User: The target is a GNAT family acetyltransferase: MSQITFKKVGLDNVNILQNLAIETFRQTFSHDNSEEQLQAFFNESYTLPVLKSEITHAESDTYFVYLDTDLVGYLKVNWGSQQTEKALDKAFEIQRIYLLDAYQGKGIGKATFEFALDLAYKSGLDWAWLGVWEFNHKAQAFYAKYGFEKFSEHQFSVGDKVDTDWLLRKSLH

The starting design is a 72-residue minibinder: DDDDNAVLAVSALREIRYFFVGQLRRLRRTYGRAEIEAIVRRTVTRQARRYLDPEEVERLADRILAKVFFEQ

This is the structural model for those sequences.
Amino acid sequence: MSQITFKKVGLDNVNILQNLAIETFRQTFSHDNSEEQLQAFFNESYTLPVLKSEITHAESDTYFVYLDTDLVGYLKVNWGSQQTEKALDKAFEIQRIYLLDAYQGKGIGKATFEFALDLAYKSGLDWAWLGVWEFNHKAQAFYAKYGFEKFSEHQFSVGDKVDTDWLLRKSLH
Amino acid sequence: DDDDNAVLAVSALREIRYFFVGQLRRLRRTYGRAEIEAIVRRTVTRQARRYLDPEEVERLADRILAKVFFEQ
């Protein structure tokens, strides 16, 4: 029987986190970008100083996701000053759930979300929240089943073009 | 399954919508509009079809292209 487990990432695992983050990015973009283009991006975004800053901040945690002994993905959650939007007081943000391509579609993403929601319930905060693209109707329907509801929007404007995220929240009480 | 894909879509689509746009804007210095448009539609279809219906995939590609070719 396969088991899904979670381990908080610390400084002694930051190199492993870097390799995993790079691999999830490569799986997304390698077919359409040269190695030189990919390396330019990695040199700016997945450096050890950046990742060390993220995993050591008191108001953010990152977790490895395992299927049995296989490292298959990672989760990032934030609160306080590390939230990506100033949307709610006393709120717990579920920011990143990433899985390696071979492990998607197997229920591991759902289990990871449920683990994150359990962390939210244990946090002592009032809300769990996340952002979802306005046209990601399947995600909107999924989170509604968990009791999340739209409470705000974040609009990103580029000239006269607008792209909108729905901000969804769930009470933790 | 559809529930698993719904969860994973949030982060995957954010990566495509935010990080990929920056890379594509840099590619404008090397490639013409038609070439970039082909890259965008191919990449978005390959990456997003697990998470989105075909109509939503096309809308995503349109939004990315609008951001890439917007001039300030």

Where does it sit?

Expert: All verdicts on binding here are computed from predicted structures, and nothing is measured. Binder helix 1 runs from the target's glycine-rich G105 to K110 stretch, past I97 and Y98, to F29 and F41. Helix 2 lies by target T28 and D32, and helix 3 by target W133, F135 and D163. Each candidate mutates the parent, the best design so far.

User: Binder L8, in helix 1, rests against target I97, L99, Q104 and G109, while T43, in helix 2, hydrogen-bonds to target D32. Real talk, is L8V with T43H bad news for binding?

Expert: Yes, predicted binding suffers, so the parent stays. V8 keeps only target L99 and Q104, and H43 bonds to target S34 and the F29 backbone. Valine may be too short for this hydrophobic patch, though the pair doesn't isolate it.

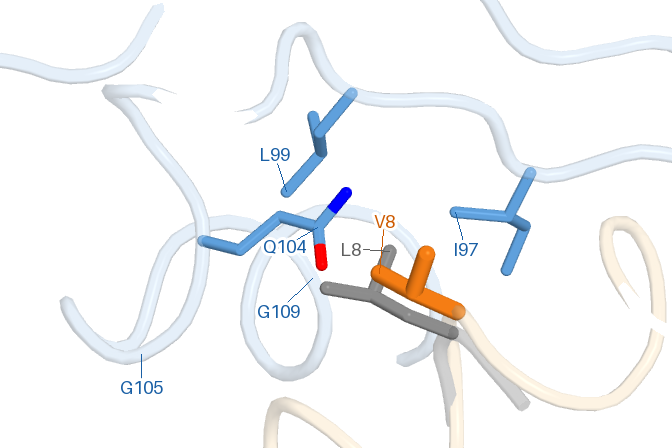
L8V, with the old side chain gray, the new one orange, and target I97, L99, Q104 and G109 blue. Each close-up shows one of several predicted models, with close polar atoms joined by dashes; the text goes by what most predictions agree on, which may be fewer bonds.

User: In helix 1, R17 lies against target W133 and forms salt bridges with D163 and D165. Binder Y18 also bonds to D165. Good or bad for binding: R17L with Y18F?

Expert: Bad, by prediction, and neither is kept. Neither new side chain holds a steady contact. Both lack polar groups for the target's aspartates, but that alone may not explain the decline.

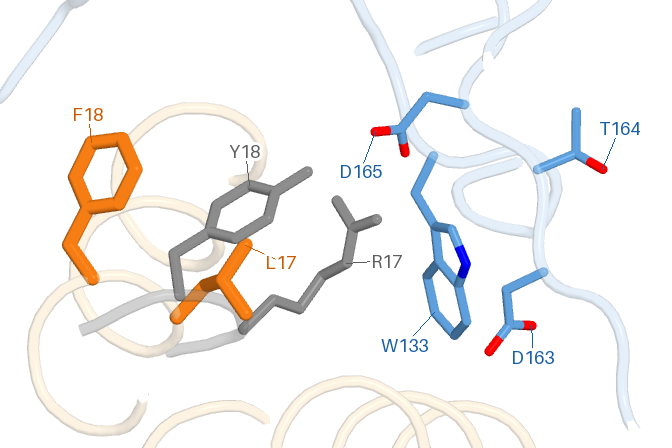
R17L and Y18F with target W133, D163 and D165.

User: R59, in helix 3, touches target F135. Should I expect R59E to boost binding?

Expert: Yes, a boost is predicted, and this becomes the parent. E59 lies against both target W133 and F135, so it may fit this aromatic surface better.

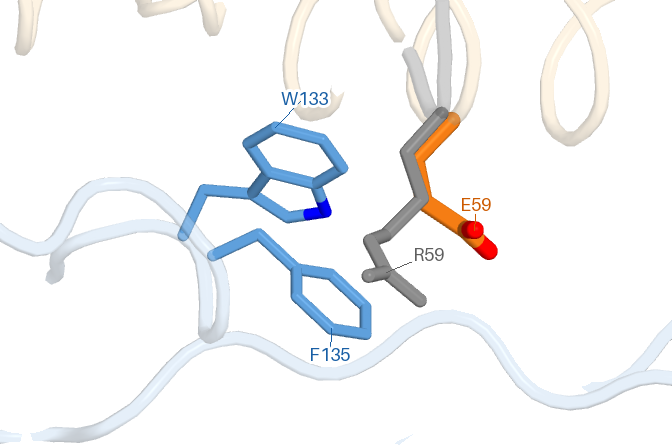
R59E with target W133 and F135.

User: Now take that E59, along with R17 and its bridges to the target's aspartates. After R17L and E59L, does the binder hold on more or less avidly?

Expert: Far less avidly, the models suggest, so the parent stands. L17 has no stable partner, and binder Y18 loses its bond to target D165. L59 still touches both aromatic rings. Removing both charges may matter, but the contacts don't explain so large a drop.

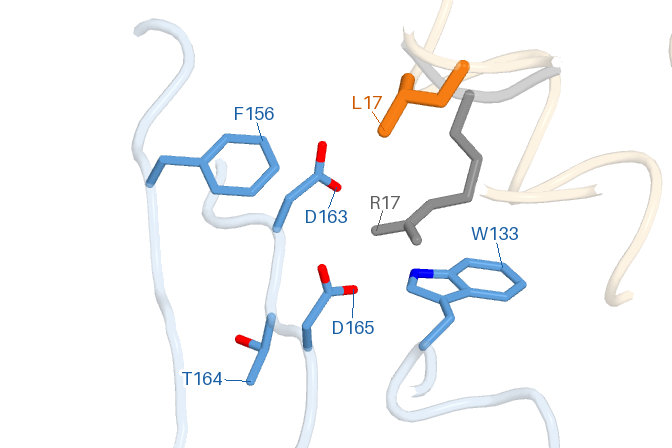
R17L with target W133, F156, D163 and D165.

User: In helix 1, A9 grazes target N136 and A12 has no regular partner. Is A9S with A12K bad news?

Expert: No, good news: predicted binding rises, and both carry forward. S9 hydrogen-bonds to target N136. K12 bonds to target T28 and takes over a salt bridge with D101 from binder R50. Both plausibly reach polar partners that alanine cannot engage, though their shares are unknown.

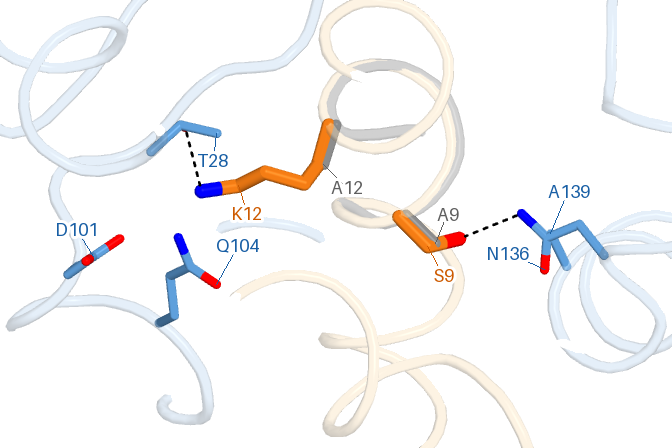
A9S and A12K with target T28, D101 and N136.

User: Binder L8 now touches target L99, Q104 and G109, and Y51, in helix 2, bonds to target Q104. Good or bad: L8Q with Y51H?

Expert: Bad for modelled binding, so both are dropped. Q8 stays against target L99 and Q104, adding a bond to the L99 backbone. H51 loses Q104 and only skims target K138. Position 8 may prefer leucine's nonpolar bulk, or the tyrosine's bond may be missed.

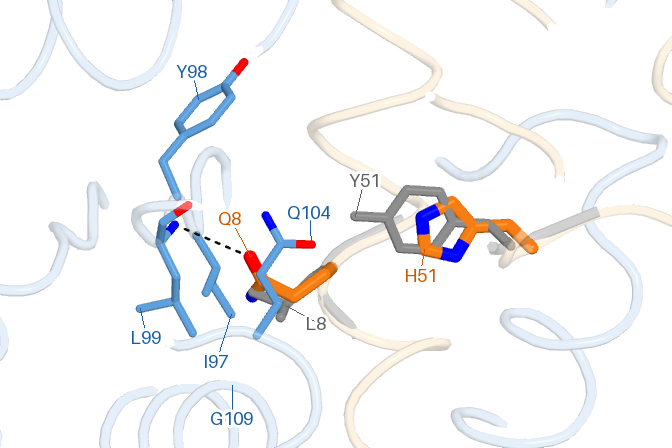
L8Q and Y51H with target L99, Q104 and G109.

User: In helix 1, E15 nestles among target F25, F29 and Y98 and bonds to T28 and Y46. Binder F20 touches target F29. Should I expect a boost from E15L with F20V?

Expert: No, expect about the same binding, and the parent stays. L15 keeps the aromatic contacts without the hydrogen bonds, and V20 hardly reaches F29. New packing elsewhere, such as binder Y18 on target F41, may compensate.

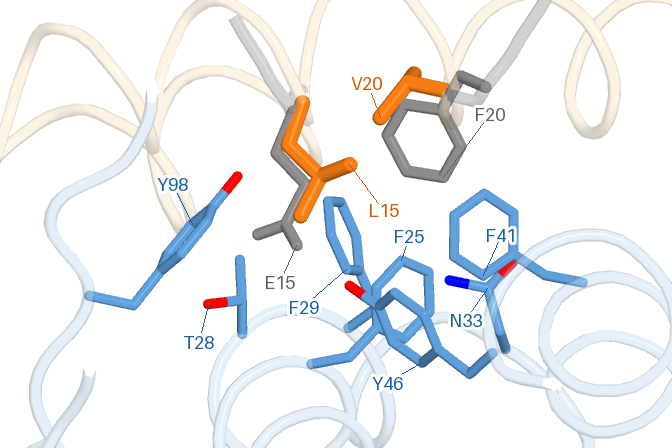
E15L and F20V with target F25, T28, F29, Y46 and Y98.

User: D4, early in helix 1, hydrogen-bonds to the target backbone from G105 through K110. Binder Y51 bonds to target Q104. After D4L and Y51E, is binding more or less avid?

Expert: Far less avid, by prediction, and neither is kept. The binder can't be placed reliably, so its new contacts are unknown. Backbone NH groups in glycine-rich loops often cradle an anion, which aspartate supplies and leucine cannot. That is a likely cause, though Y51E may contribute.

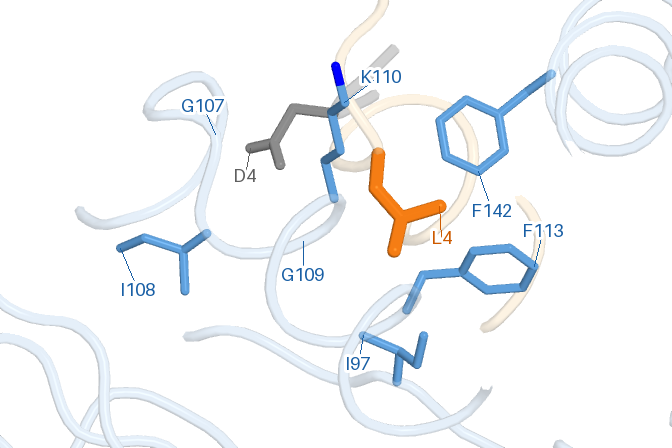
D4L with target G107, I108, G109 and K110.

User: D1, at the binder's tip, makes a backbone-to-backbone hydrogen bond with target G105. Is D1T bad news?

Expert: No, the predicted news is neutral, and the parent remains. T1 only brushes G105, while binder A66 gains contact with target K161. The tip's bond appears dispensable.

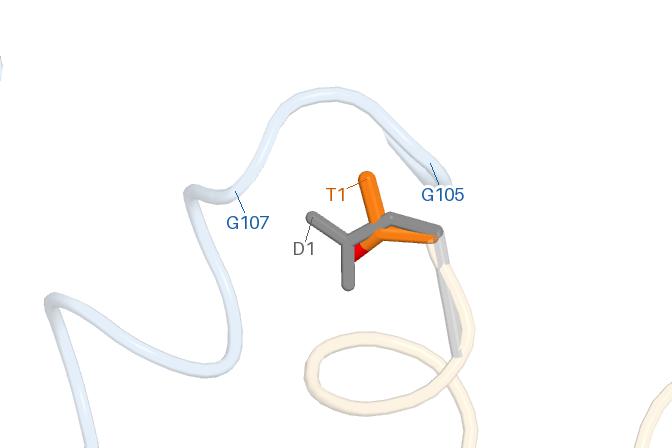
D1T with target G105 and G107.

User: A6, in helix 1, sits against target F142. Good or bad for binding: A6G?

Expert: Bad, as computed, so alanine stays. G6 loses F142 and scarcely meets target K138 and A139. Removing the methyl probably costs packing, and glycine may also loosen the helix.

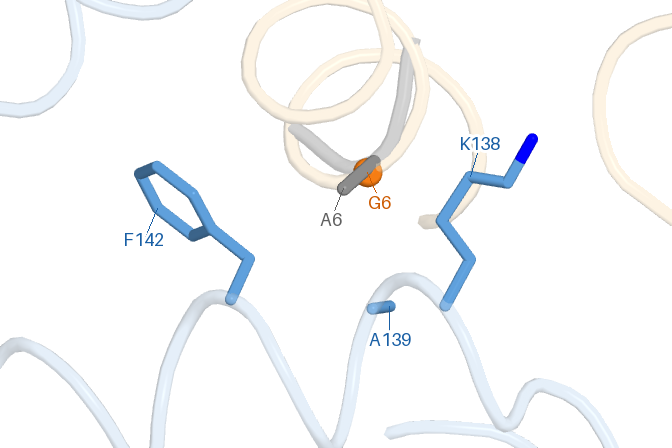
A6G with target K138, A139 and F142.

User: Binder D3 forms salt bridges with target K110 and K145 and touches F142. Its neighbour D4 grips the target's glycine-rich stretch. Should I expect D3P with D4T to boost binding?

Expert: No, expect a steep decline, and the parent stands. No trustworthy pose emerges. Neutral threonine probably can't replace the carboxylate at position 4, although proline could add trouble of its own.

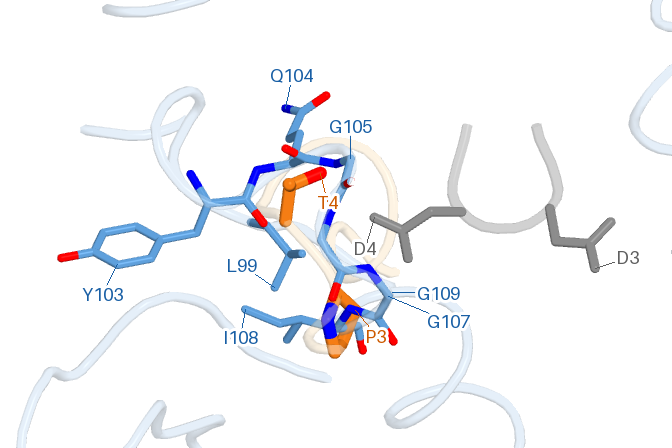
D3P and D4T, laid onto the parent's pose, with target Q104 through G109.

User: Binder R17 still meets target W133, D163 and D165. After R17I alone, is binding more or less avid?

Expert: Apparently neither; predicted binding looks about unchanged, and R17 stays. I17 makes no lasting contact, and binder Y18 loses target D165. Those polar links seem nonessential, or are offset by gains such as binder Y31 bonding to target Q37. Their loss alone therefore doesn't account for the R17L candidates.

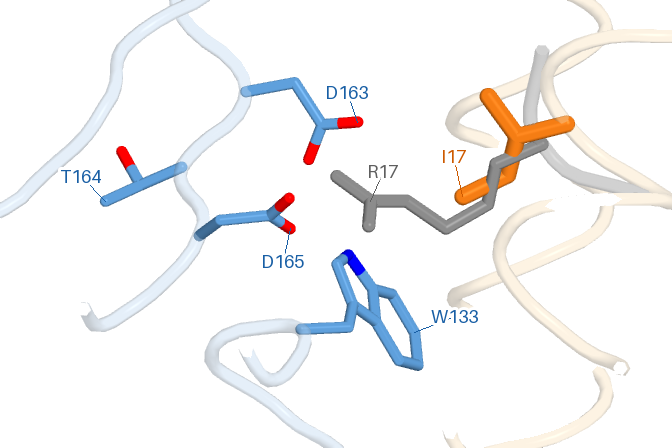
R17I with target W133, D163 and D165.

User: L24, in helix 1, has no consistent contact, and F70, in the binder's tail, leans on target V158 and G159. Is L24R with F70A bad news?

Expert: No, good news: modelled binding improves, making this the parent. R24 reaches target V158, A70 touches target V158 and K161, and binder V21 gains target F156. Lengthening one side chain while shrinking the other may seat this target strand better, but neither earns the credit alone.

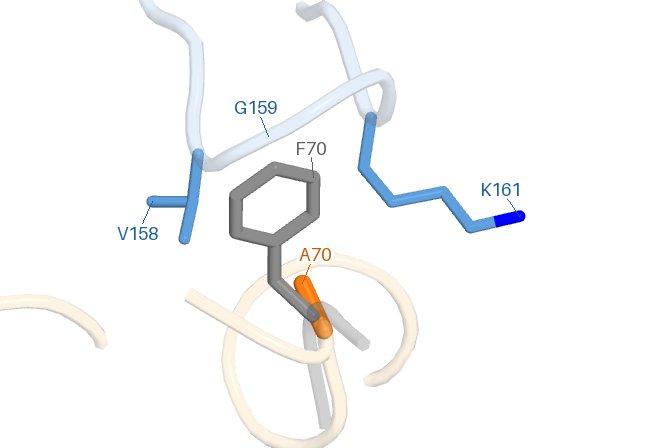
F70A with target V158, G159 and K161.

User: Binder T43 now touches target F29 and bonds to N33. Good or bad: T43H by itself?

Expert: Neither, by prediction, so T43 stays. H43 lies against target T28, F29 and D32 and bonds to D32, apparently an even trade. That points to L8V as the liability in the first candidate, although the parent differs.

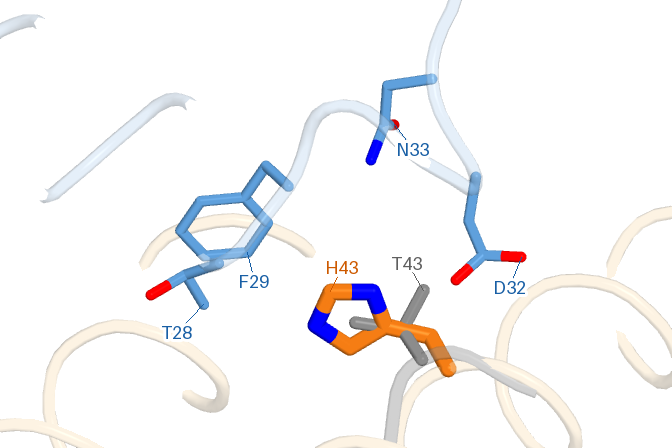
T43H with target T28, F29, D32 and N33.

User: In helix 1, S11 bonds to the target's I97 backbone and touches Y98, while binder Y18 now rests on target F156. Should I expect a boost from S11E with Y18E?

Expert: No, expect little change, and neither carries forward. E11 forms a salt bridge with target R96 and a hydrogen bond with Y98, but gives up the backbone bond. E18 finds no steady partner. Gains and losses may cancel.

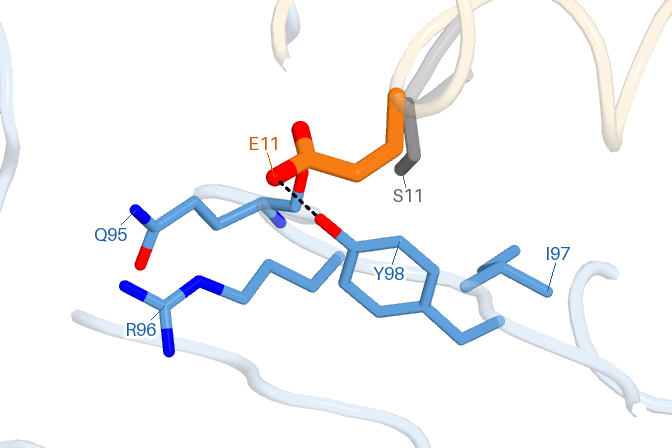
S11E with target R96, I97 and Y98.

User: Binder D3 still meets target K110, K145 and F142, and binder N5 skims target G105. After D3S and N5H, is binding more or less avid?

Expert: Apparently neither, in the models, so the parent remains. S3 keeps F142 without the salt bridges, and H5 only grazes target Q104 and G105. Those bridges look optional, which supports D4 as the more important aspartate.

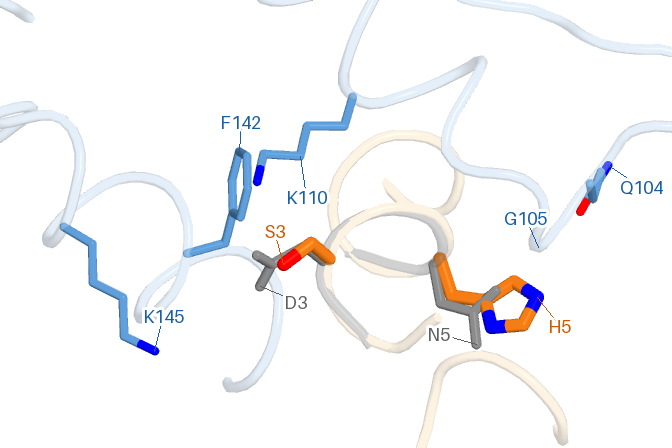
D3S and N5H with target G105, K110, F142 and K145.

User: In helix 3, E56 touches target H137 and L60 touches target W133. Is E56M with L60N bad news?

Expert: No, it's neutral news for predicted binding, and the parent stays. M56 shifts to target F135, and N60 still meets W133. These positions seem to tolerate different chemistry, at least together.

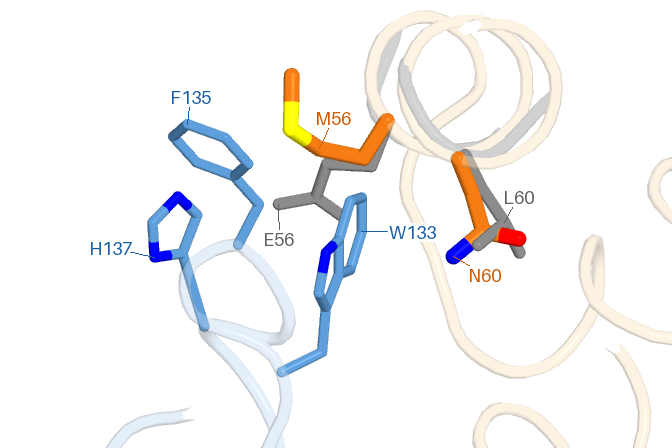
E56M and L60N with target W133, F135 and H137.

User: Which design comes out best overall?

Expert: The one carrying A9S, A12K, L24R, R59E and F70A. It has a confidently modelled interface and is predicted to bind far better than the start: DDDDNAVLSVSKLREIRYFFVGQRRRLRRTYGRAEIEAIVRRTVTRQARRYLDPEEVEELADRILAKVFAEQ

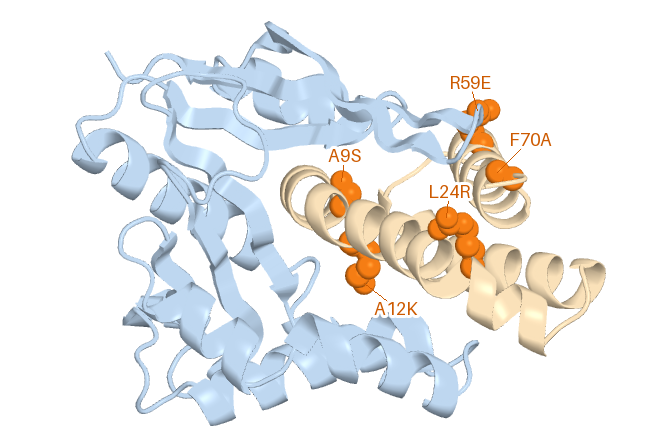
The whole final complex, with the target pale blue, the binder pale orange and side chains that differ from the start as orange spheres.

User: What does this target want from a binder?

Expert: Above all, the predictions favor aspartate at binder position 4, facing the target backbone from G105 to K110. Both candidates that replace it lose a reliable pose, though each carries a second mutation. Nearby, they favor nonpolar packing, with alanine at 6 against target F142 and probably leucine at 8 against target L99.

They also favor glutamate at 59 beside target W133 and F135, serine at 9 paired with lysine at 12 for target N136, T28 and D101, and arginine at 24 paired with a small residue at 70 around target V158.

Binder positions 1, 3, 5, 11, 15, 20, 43, 56 and 60 accept some substitutions with little predicted effect, and an added salt bridge is no guarantee of a gain. The predictions argue against removing the carboxylate at 4 or putting glycine at 6. With less certainty about the individual culprit, they also disfavor a shorter or polar residue at 8, replacing Y51, and leucine at 17, even though isoleucine is tolerated there.